Mutating a minibinder against an Aeromonas tetratricopeptide repeat protein

How can a binder grip a mostly helical surface where glycine and alanine offer little to hold, and bulky nonpolar side chains lie near hydroxyl groups and a negative charge? That is the chemical problem posed by this site on a tetratricopeptide repeat protein from Aeromonas.

The target sequence, possibly a single domain of the protein: MTGEALRGAWLGLGSSYRTTGQYTEALAAFEQGLACFPNANEFKVFRAMVCYNLGRHKEGMESLLAVLAETTTAPDLIPYRRAMALYTTDLDRRW

The starting design, an 82-residue minibinder: SLKRLKRLVREAYEEALEEGKKLLKEGYPAEEAGKRFFKSLAERLADKGEEANLSEEELRQYQQEVVKLYKELIKIIMEAMQ

Backbone model:
């Protein structure tokens, strides 16, 4: 019972903090969720949203792109996984 | 009033808890029941807050009570892990 219950509780806390504009607290809660569940994509996604709220737009976009590249099964995105992954290390990468 | 806001939160919690219990009674794994509980809790908290037509100050207080609920749940779960 402790695994999934804790996962849901951290997600709820972080989301509630974010809804009230307590972005630093929201970030901390989502990071606790990731510490407990390193592969939980919901924490990665909501952490990225909080990054946006904190003005860390590049970091947020890089995080979301990483999740998309890792998890997509969309046939029209799969051919571009490598390209997406390249930009997750630095979205400002130039050619 | 604050008492009303706390009642809304409690009702959302109890309703979500019953949904999770229903899955357990139907033979679903505890993991699935827990997922249903937290999904339902979030949805019901949002619905009750919206349906109550809260003033800006009441909404702020309501959301503070929601934060308190999740903090208490984390505390309970972590204590149960010991």
């Amino acid at each position: 019972m402790t695994g999934e219950a804790l996962r849901g509780a951290w997600l709820g806390l972080g989301s509630s903090y974010r809804t009230t504009g307590q972005y630093t607290e929201a970030l901390a809660a989502f990071e606790q969720g990731l510490a407990c569940f390193p592969n939980a994509n919901e924490f990665k996604v909501f952490r990225a949203m909080v990054c946006y709220n904190l003005g860390r737009h590049k970091e947020g976009m890089e995080s979301l792109l990483a999740v998309l590249a890792e998890t997509t099964t969309a046939p029209d995105l799969i051919p571009y996984r490598r390209a997406m992954a390249l930009y997750t290390t630095d979205l400002d990468r130039r050619w | 009033s604050l008492k009303r806001l706390k009642r809304l939160v409690r009702e959302a919690y109890e309703e979500a808890l019953e949904e999770g219990k229903k899955l357990l009674k139907e033979g679903y794994p505890a993991e699935e029941a827990g997922k249903r509980f937290f999904k339902s809790l979030a949805e019901r908290l949002a619905d009750k807050g919206e349906e109550a037509n809260l003033s800006e100050e009441e909404l702020r207080q309501y959301q503070q009570e929601v934060v308190k609920l999740y903090k208490e749940l984390i505390k309970i779960i972590m204590e149960a892990m010991q």

The binder initially meets the target with its second and third helices, and each round mutates the running best. All structures and binding effects here, however plausible, are computed predictions rather than measurements.

1. Problem: Y70, on binder helix 3, rests against target G12 and L13. Is the Y70N variant predicted to outperform the starting design at binding? Solution: No, it is predicted to underperform by a wide margin. The variant cannot be placed reliably on the target, so its contacts are unknown. Glycine has no side chain, and a large ring probably covers the open patch at G12 in a way that small, polar asparagine cannot. Y70 stays.

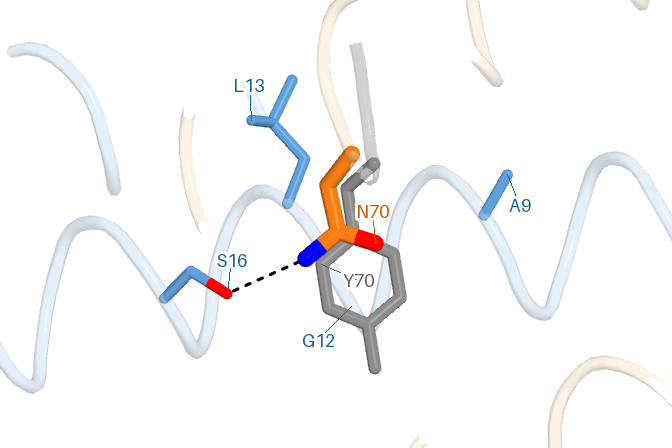
Y70N is shown with the old side chain in gray, the new one in orange, and target A9, G12, L13 and S16 in blue. Dashes in these pictures mark polar contacts in a single prediction; the discussion ignores those that don't recur across predictions.

2. Problem: On binder helix 2, A30 has no consistent target contact, while E31 lies against the like-charged target E4. Which better describes the predicted A30G, E31M variant: a stronger binder than the running best, or a weaker one? Solution: Neither; it is predicted to bind about equally well. G30 grazes target M1, and M31 still lies against E4. Removing the charge repulsion brings no net benefit in this pairing, and neither mutation is kept.

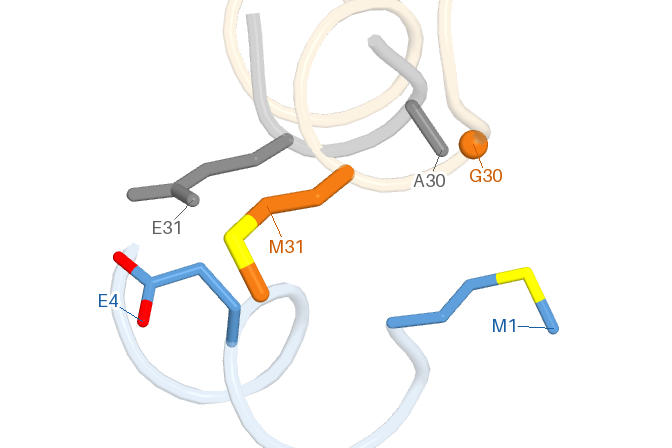
E31M and A30G are shown with target M1 and E4.

3. Problem: Binder L24, on helix 1, has no regular target partner, E31 adjoins target E4, and I77, on helix 3, contacts target A5 and L6. Do L24E, E31D and I77A together strengthen the binder's predicted hold? Solution: Yes, predicted binding strengthens, and all three enter the running best. E24 makes no lasting contact, D31 touches E4 without the close approach of like charges, and A77 keeps both partners. Binder M81 also gains contact with L6. Less repulsion or a closer fit around alanine might contribute, but no single mutation can be credited.

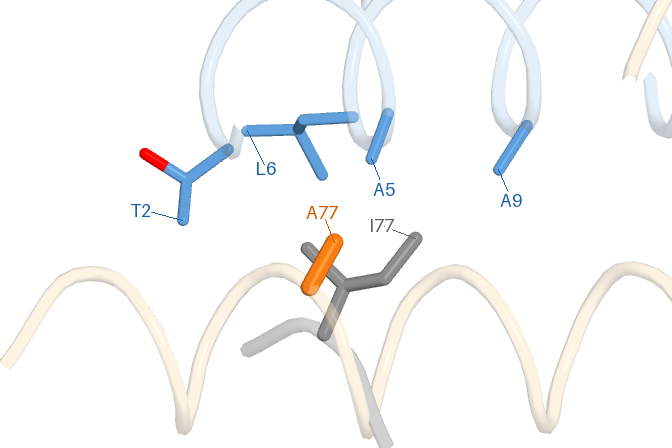
I77A is shown with target T2, A5, L6 and A9.

4. Problem: Binder Y70 covers target G12 and L13. Going by predicted binding, is Y70H a mutation you would regret ordering? Solution: Probably; predicted binding gets far worse. H70 still touches both residues, so the partners alone do not explain the loss. Its smaller, more polar ring may bury this patch less effectively. Tyrosine is retained.

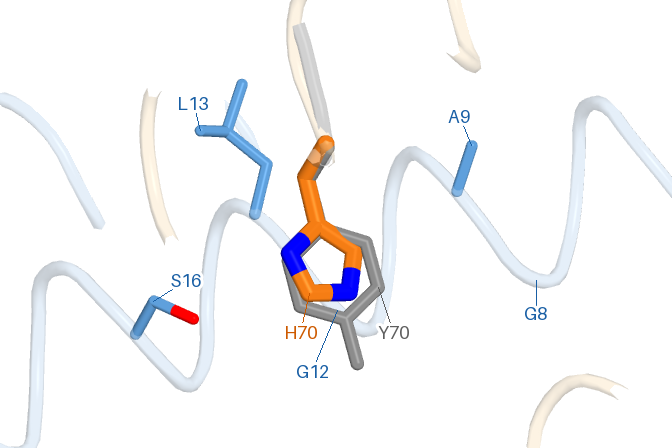
Y70H is shown with target G8, A9, G12, L13 and S16.

5. Problem: V67, on binder helix 3, sits against target L13 and Y17. Is the V67I variant expected to outperform the running best at binding? Solution: Yes, it outperforms in the prediction and becomes the running best. I67 has the same partners. Isoleucine keeps valine's branched, nonpolar character and adds one carbon, which plausibly fills the space beside the leucine and the tyrosine ring more completely.

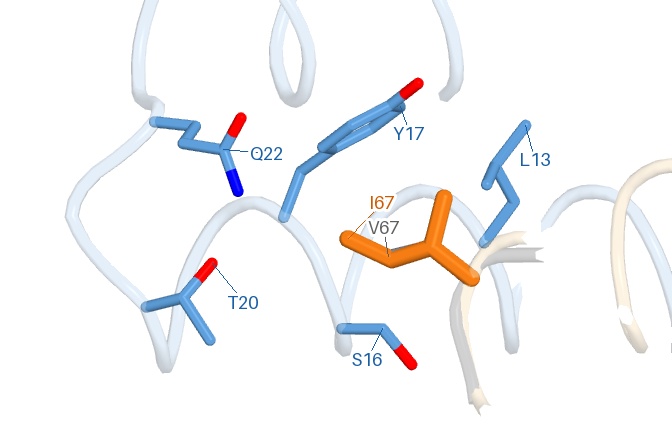
V67I is shown with target L13, S16, Y17, T20 and Q22.

6. Problem: I74, on binder helix 3, nestles among target A9, W10 and L13. Is the I74Y variant better described as a stronger or a weaker predicted binder than the running best? Solution: A far weaker one, by prediction. No dependable bound arrangement emerges. Tyrosine's long, rigid ring and polar tip probably fit poorly in this nonpolar hollow, and the mutation is dropped.

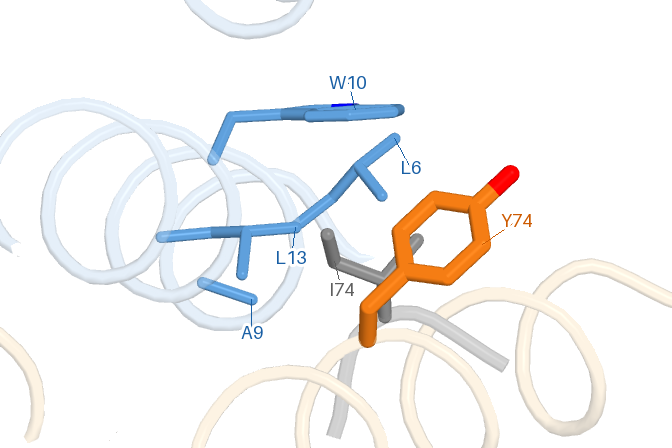
I74Y is shown with target L6, A9, W10 and L13.

7. Problem: Binder Y70 lies over target G12 and L13. Does Y70W strengthen the modelled grip on the target? Solution: No, modelled binding gets weaker. Yet W70 keeps both partners, reaches target A9, and forms hydrogen bonds to the G12 backbone and to target S16. These contacts do not account for the result. The larger ring may cover the patch at some cost in fit, and new hydrogen bonds must repay the loss of bonds to water. Y70 remains.

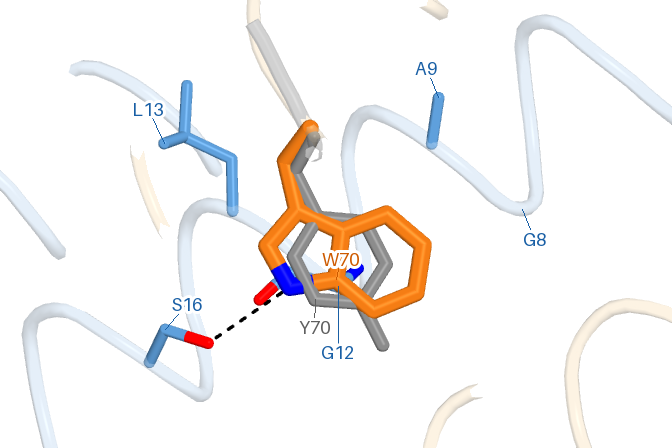
Y70W is shown with target G8, A9, G12, L13 and S16.

8. Problem: Binder I74 contacts target A9, W10 and L13. Would the binding prediction make you regret ordering I74A? Solution: Probably; predicted binding falls steeply. A74 reaches only W10, likely leaving a gap beside A9 and L13. Together with I74Y, this suggests that the hollow suits a medium-sized nonpolar side chain. Isoleucine stays.

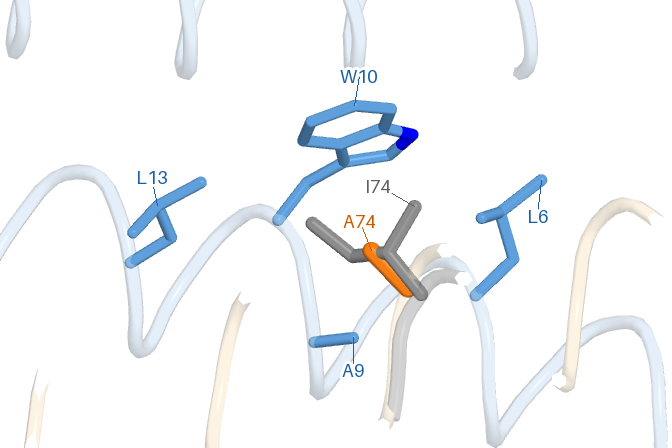
I74A is shown with target L6, A9, W10 and L13.

9. Problem: Binder I67 leans on target L13 and Y17. Does the I67S variant outperform the running best in computed binding? Solution: No, it is computed to underperform. S67 forms a hydrogen bond to target S16 but gives up both earlier partners. The polar bond apparently fails to make up for the lost nonpolar burial, and I67 is retained.

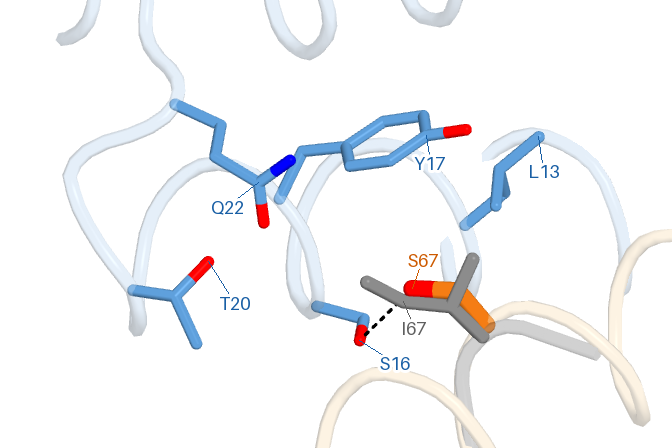
I67S is shown with target L13, S16, Y17, T20 and Q22.

10. Problem: I76, on binder helix 3, has no persistent contact with the target. Which better describes the I76E variant in the prediction: a stronger binder than the running best, or a weaker one? Solution: Neither; predicted binding is about equivalent. E76 also stays clear of the target, which probably explains why adding a charge matters so little. The mutation is not carried forward.

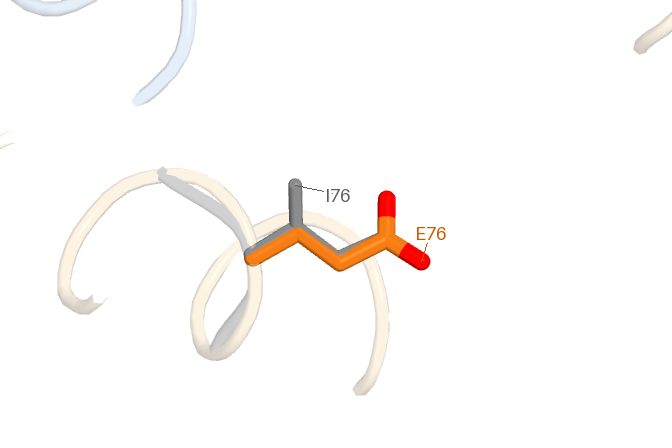
I76E is shown with no target residue near enough to draw.

11. Problem: Binder K35, on helix 2, contacts target E4, and M81, on helix 3, contacts target T2 and L6. Do K35Q and M81H strengthen the expected hold on the target? Solution: No, binding is expected to weaken. Q35 only brushes E4, and H81 has no stable partner. Losing a positive charge near the glutamate could matter, as could losing methionine's flexible nonpolar reach, but the round cannot separate the two. Both mutations are dropped.

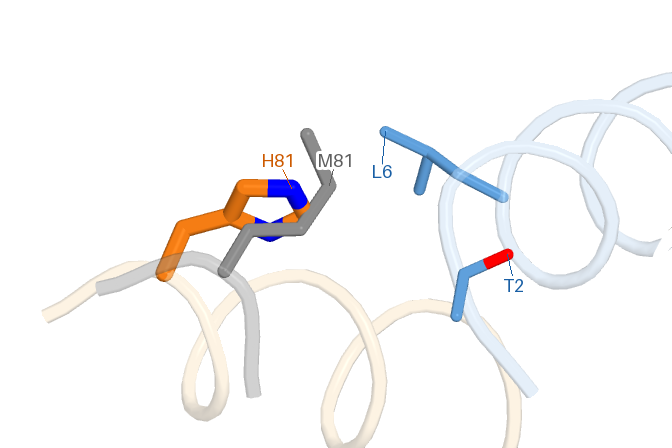
M81H is shown with target T2 and L6.

12. Problem: On binder helix 3, I67 meets target L13 and Y17, while A80 skims target T2. Judging by predicted binding, would you regret ordering I67V with A80S? Solution: Probably; predicted binding gets worse. V67 keeps the same partners, and S80 still skims T2. Because I67V undoes the mutation isolated in round 5, the smaller side chain is the likely cause, although A80S may contribute. The running best is unchanged.

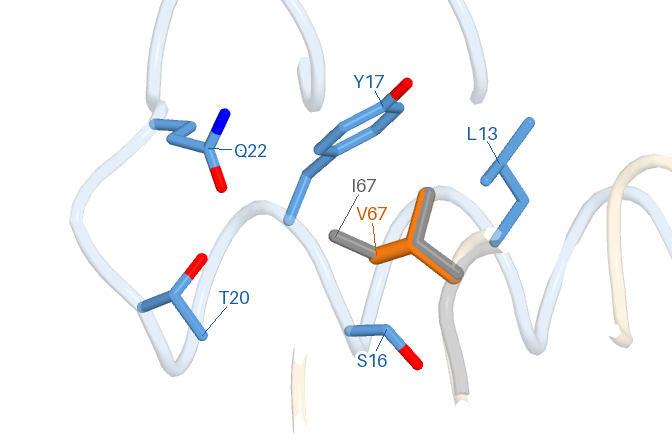
I67V is shown with target L13, S16, Y17, T20 and Q22.

13. Problem: In the running best, binder D31 makes only glancing contact with target E4. Is the D31H variant predicted to outperform it at binding? Solution: No, the two are predicted to perform alike. H31 touches E4 just as lightly. In line with round 2, charge at this peripheral position seems to count for little. D31 stays.

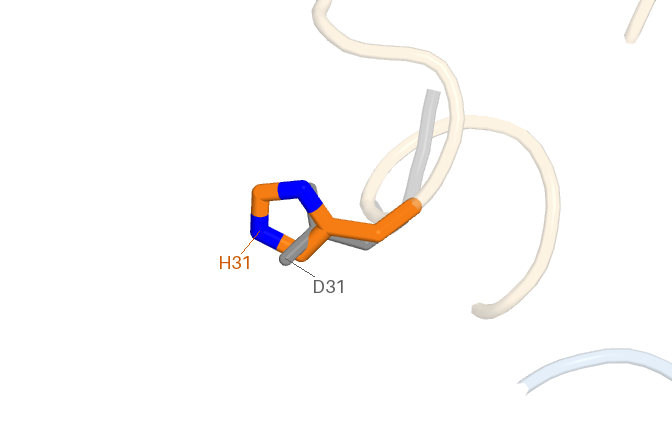
D31H is shown with no target residue near enough to draw.

14. Problem: F38, on binder helix 2, presses against target A5, G8 and A9. Is the F38A variant modelled as a stronger binder than the running best, or a weaker one? Solution: It is modelled as a stronger binder and becomes the running best. A38 merely grazes target E4 and G8, but contacts shift elsewhere. Binder F37 gains target A5, binder I67 gains target S16, and binder L73 gains target M1. Meanwhile, binder A77 loses target A5, and binder M81 loses target T2 and L6. The bulky ring may prop the helices apart, so that removing it lets the binder settle differently.

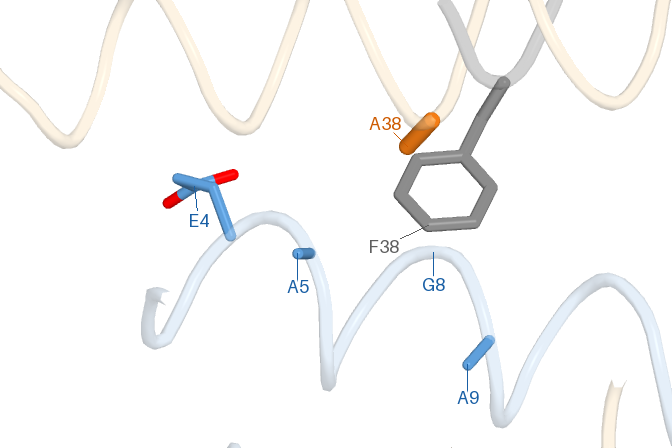
F38A is shown with target E4, A5, G8 and A9.

15. Problem: On binder helix 3, L73 contacts target M1, and M78 contacts target L6. Do L73V and M78A strengthen the binder's computed hold? Solution: Yes, computed binding strengthens, and both join the running best. V73 now meets target A9, while A78 scarcely reaches L6. Binder A30 gains a backbone-to-backbone hydrogen bond with M1, binder A80 and M81 gain target T2, and binder A77 loses M1. The smaller side chains may let the start of the target chain seat itself better, though their separate effects are unknown.

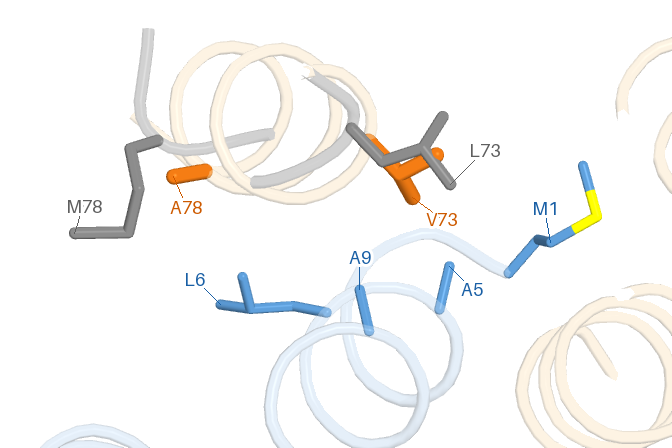
L73V and M78A are shown with target M1, A5, L6 and A9.

16. Problem: K21, on binder helix 1, lightly brushes target M1. As far as predicted binding goes, would you regret ordering K21R? Solution: Not really; predicted binding is essentially unchanged. R21 keeps both the positive charge and the faint contact, so the target presumably meets much the same surface. The mutation is not kept.

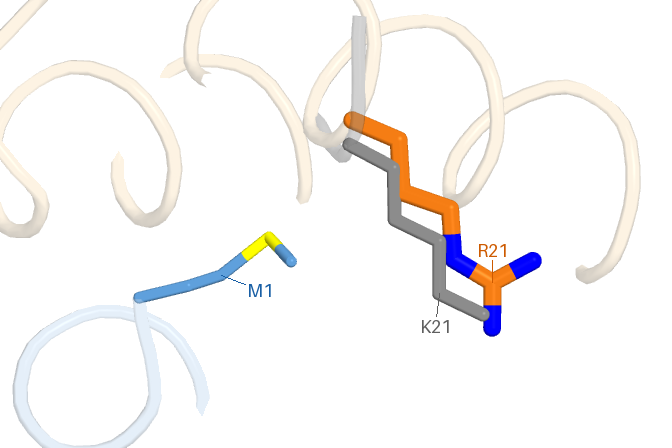
K21R is shown with target M1.

The best design overall comes from round 15 and carries L24E, E31D, F38A, V67I, L73V, I77A and M78A. It is predicted to bind far better than the starting design, and its interface is modelled with confidence.

Its sequence: SLKRLKRLVREAYEEALEEGKKLEKEGYPADEAGKRFAKSLAERLADKGEEANLSEEELRQYQQEVIKLYKEVIKIAAEAMQ

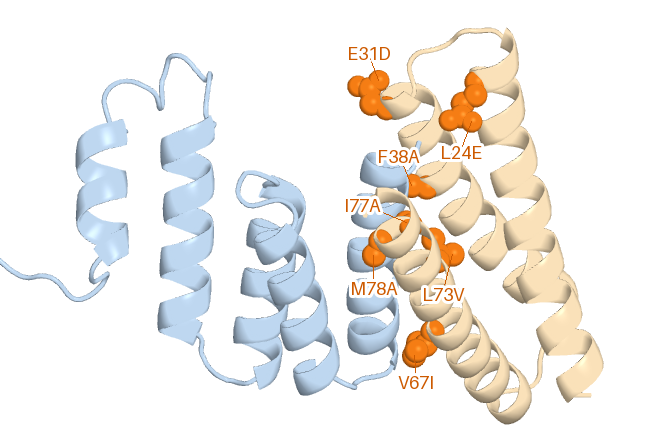
The whole final complex is shown with the target in pale blue, the binder in pale orange, and side chains that differ from the start as orange spheres.

The predictions favor a nonpolar core on binder helix 3, gathered around target L13. Among the residues tried, position 67 does best with isoleucine against target L13, S16 and Y17. Position 70 does best with tyrosine across target A9, G12 and L13, and position 74 with isoleucine among target L6, A9, W10 and L13. Beside this core, binder K71 touches L13 and forms a hydrogen bond to Y17, and binder Q63 meets target T20, though neither is tested by mutation.

Around the core, the predictions favor smaller side chains: alanine at binder position 38 and, on evidence from combined mutations only, valine at 73 and alanine at 77 and 78. They also favor keeping binder K35 and M81, tested only as a pair, near target E4 and L6 respectively. The substitutions tried singly at binder positions 21, 31 and 76 make little difference. The predictions argue against shrinking the residues at 67, 70 or 74, enlarging those at 70 or 74, and trading a snug nonpolar fit for extra hydrogen bonds.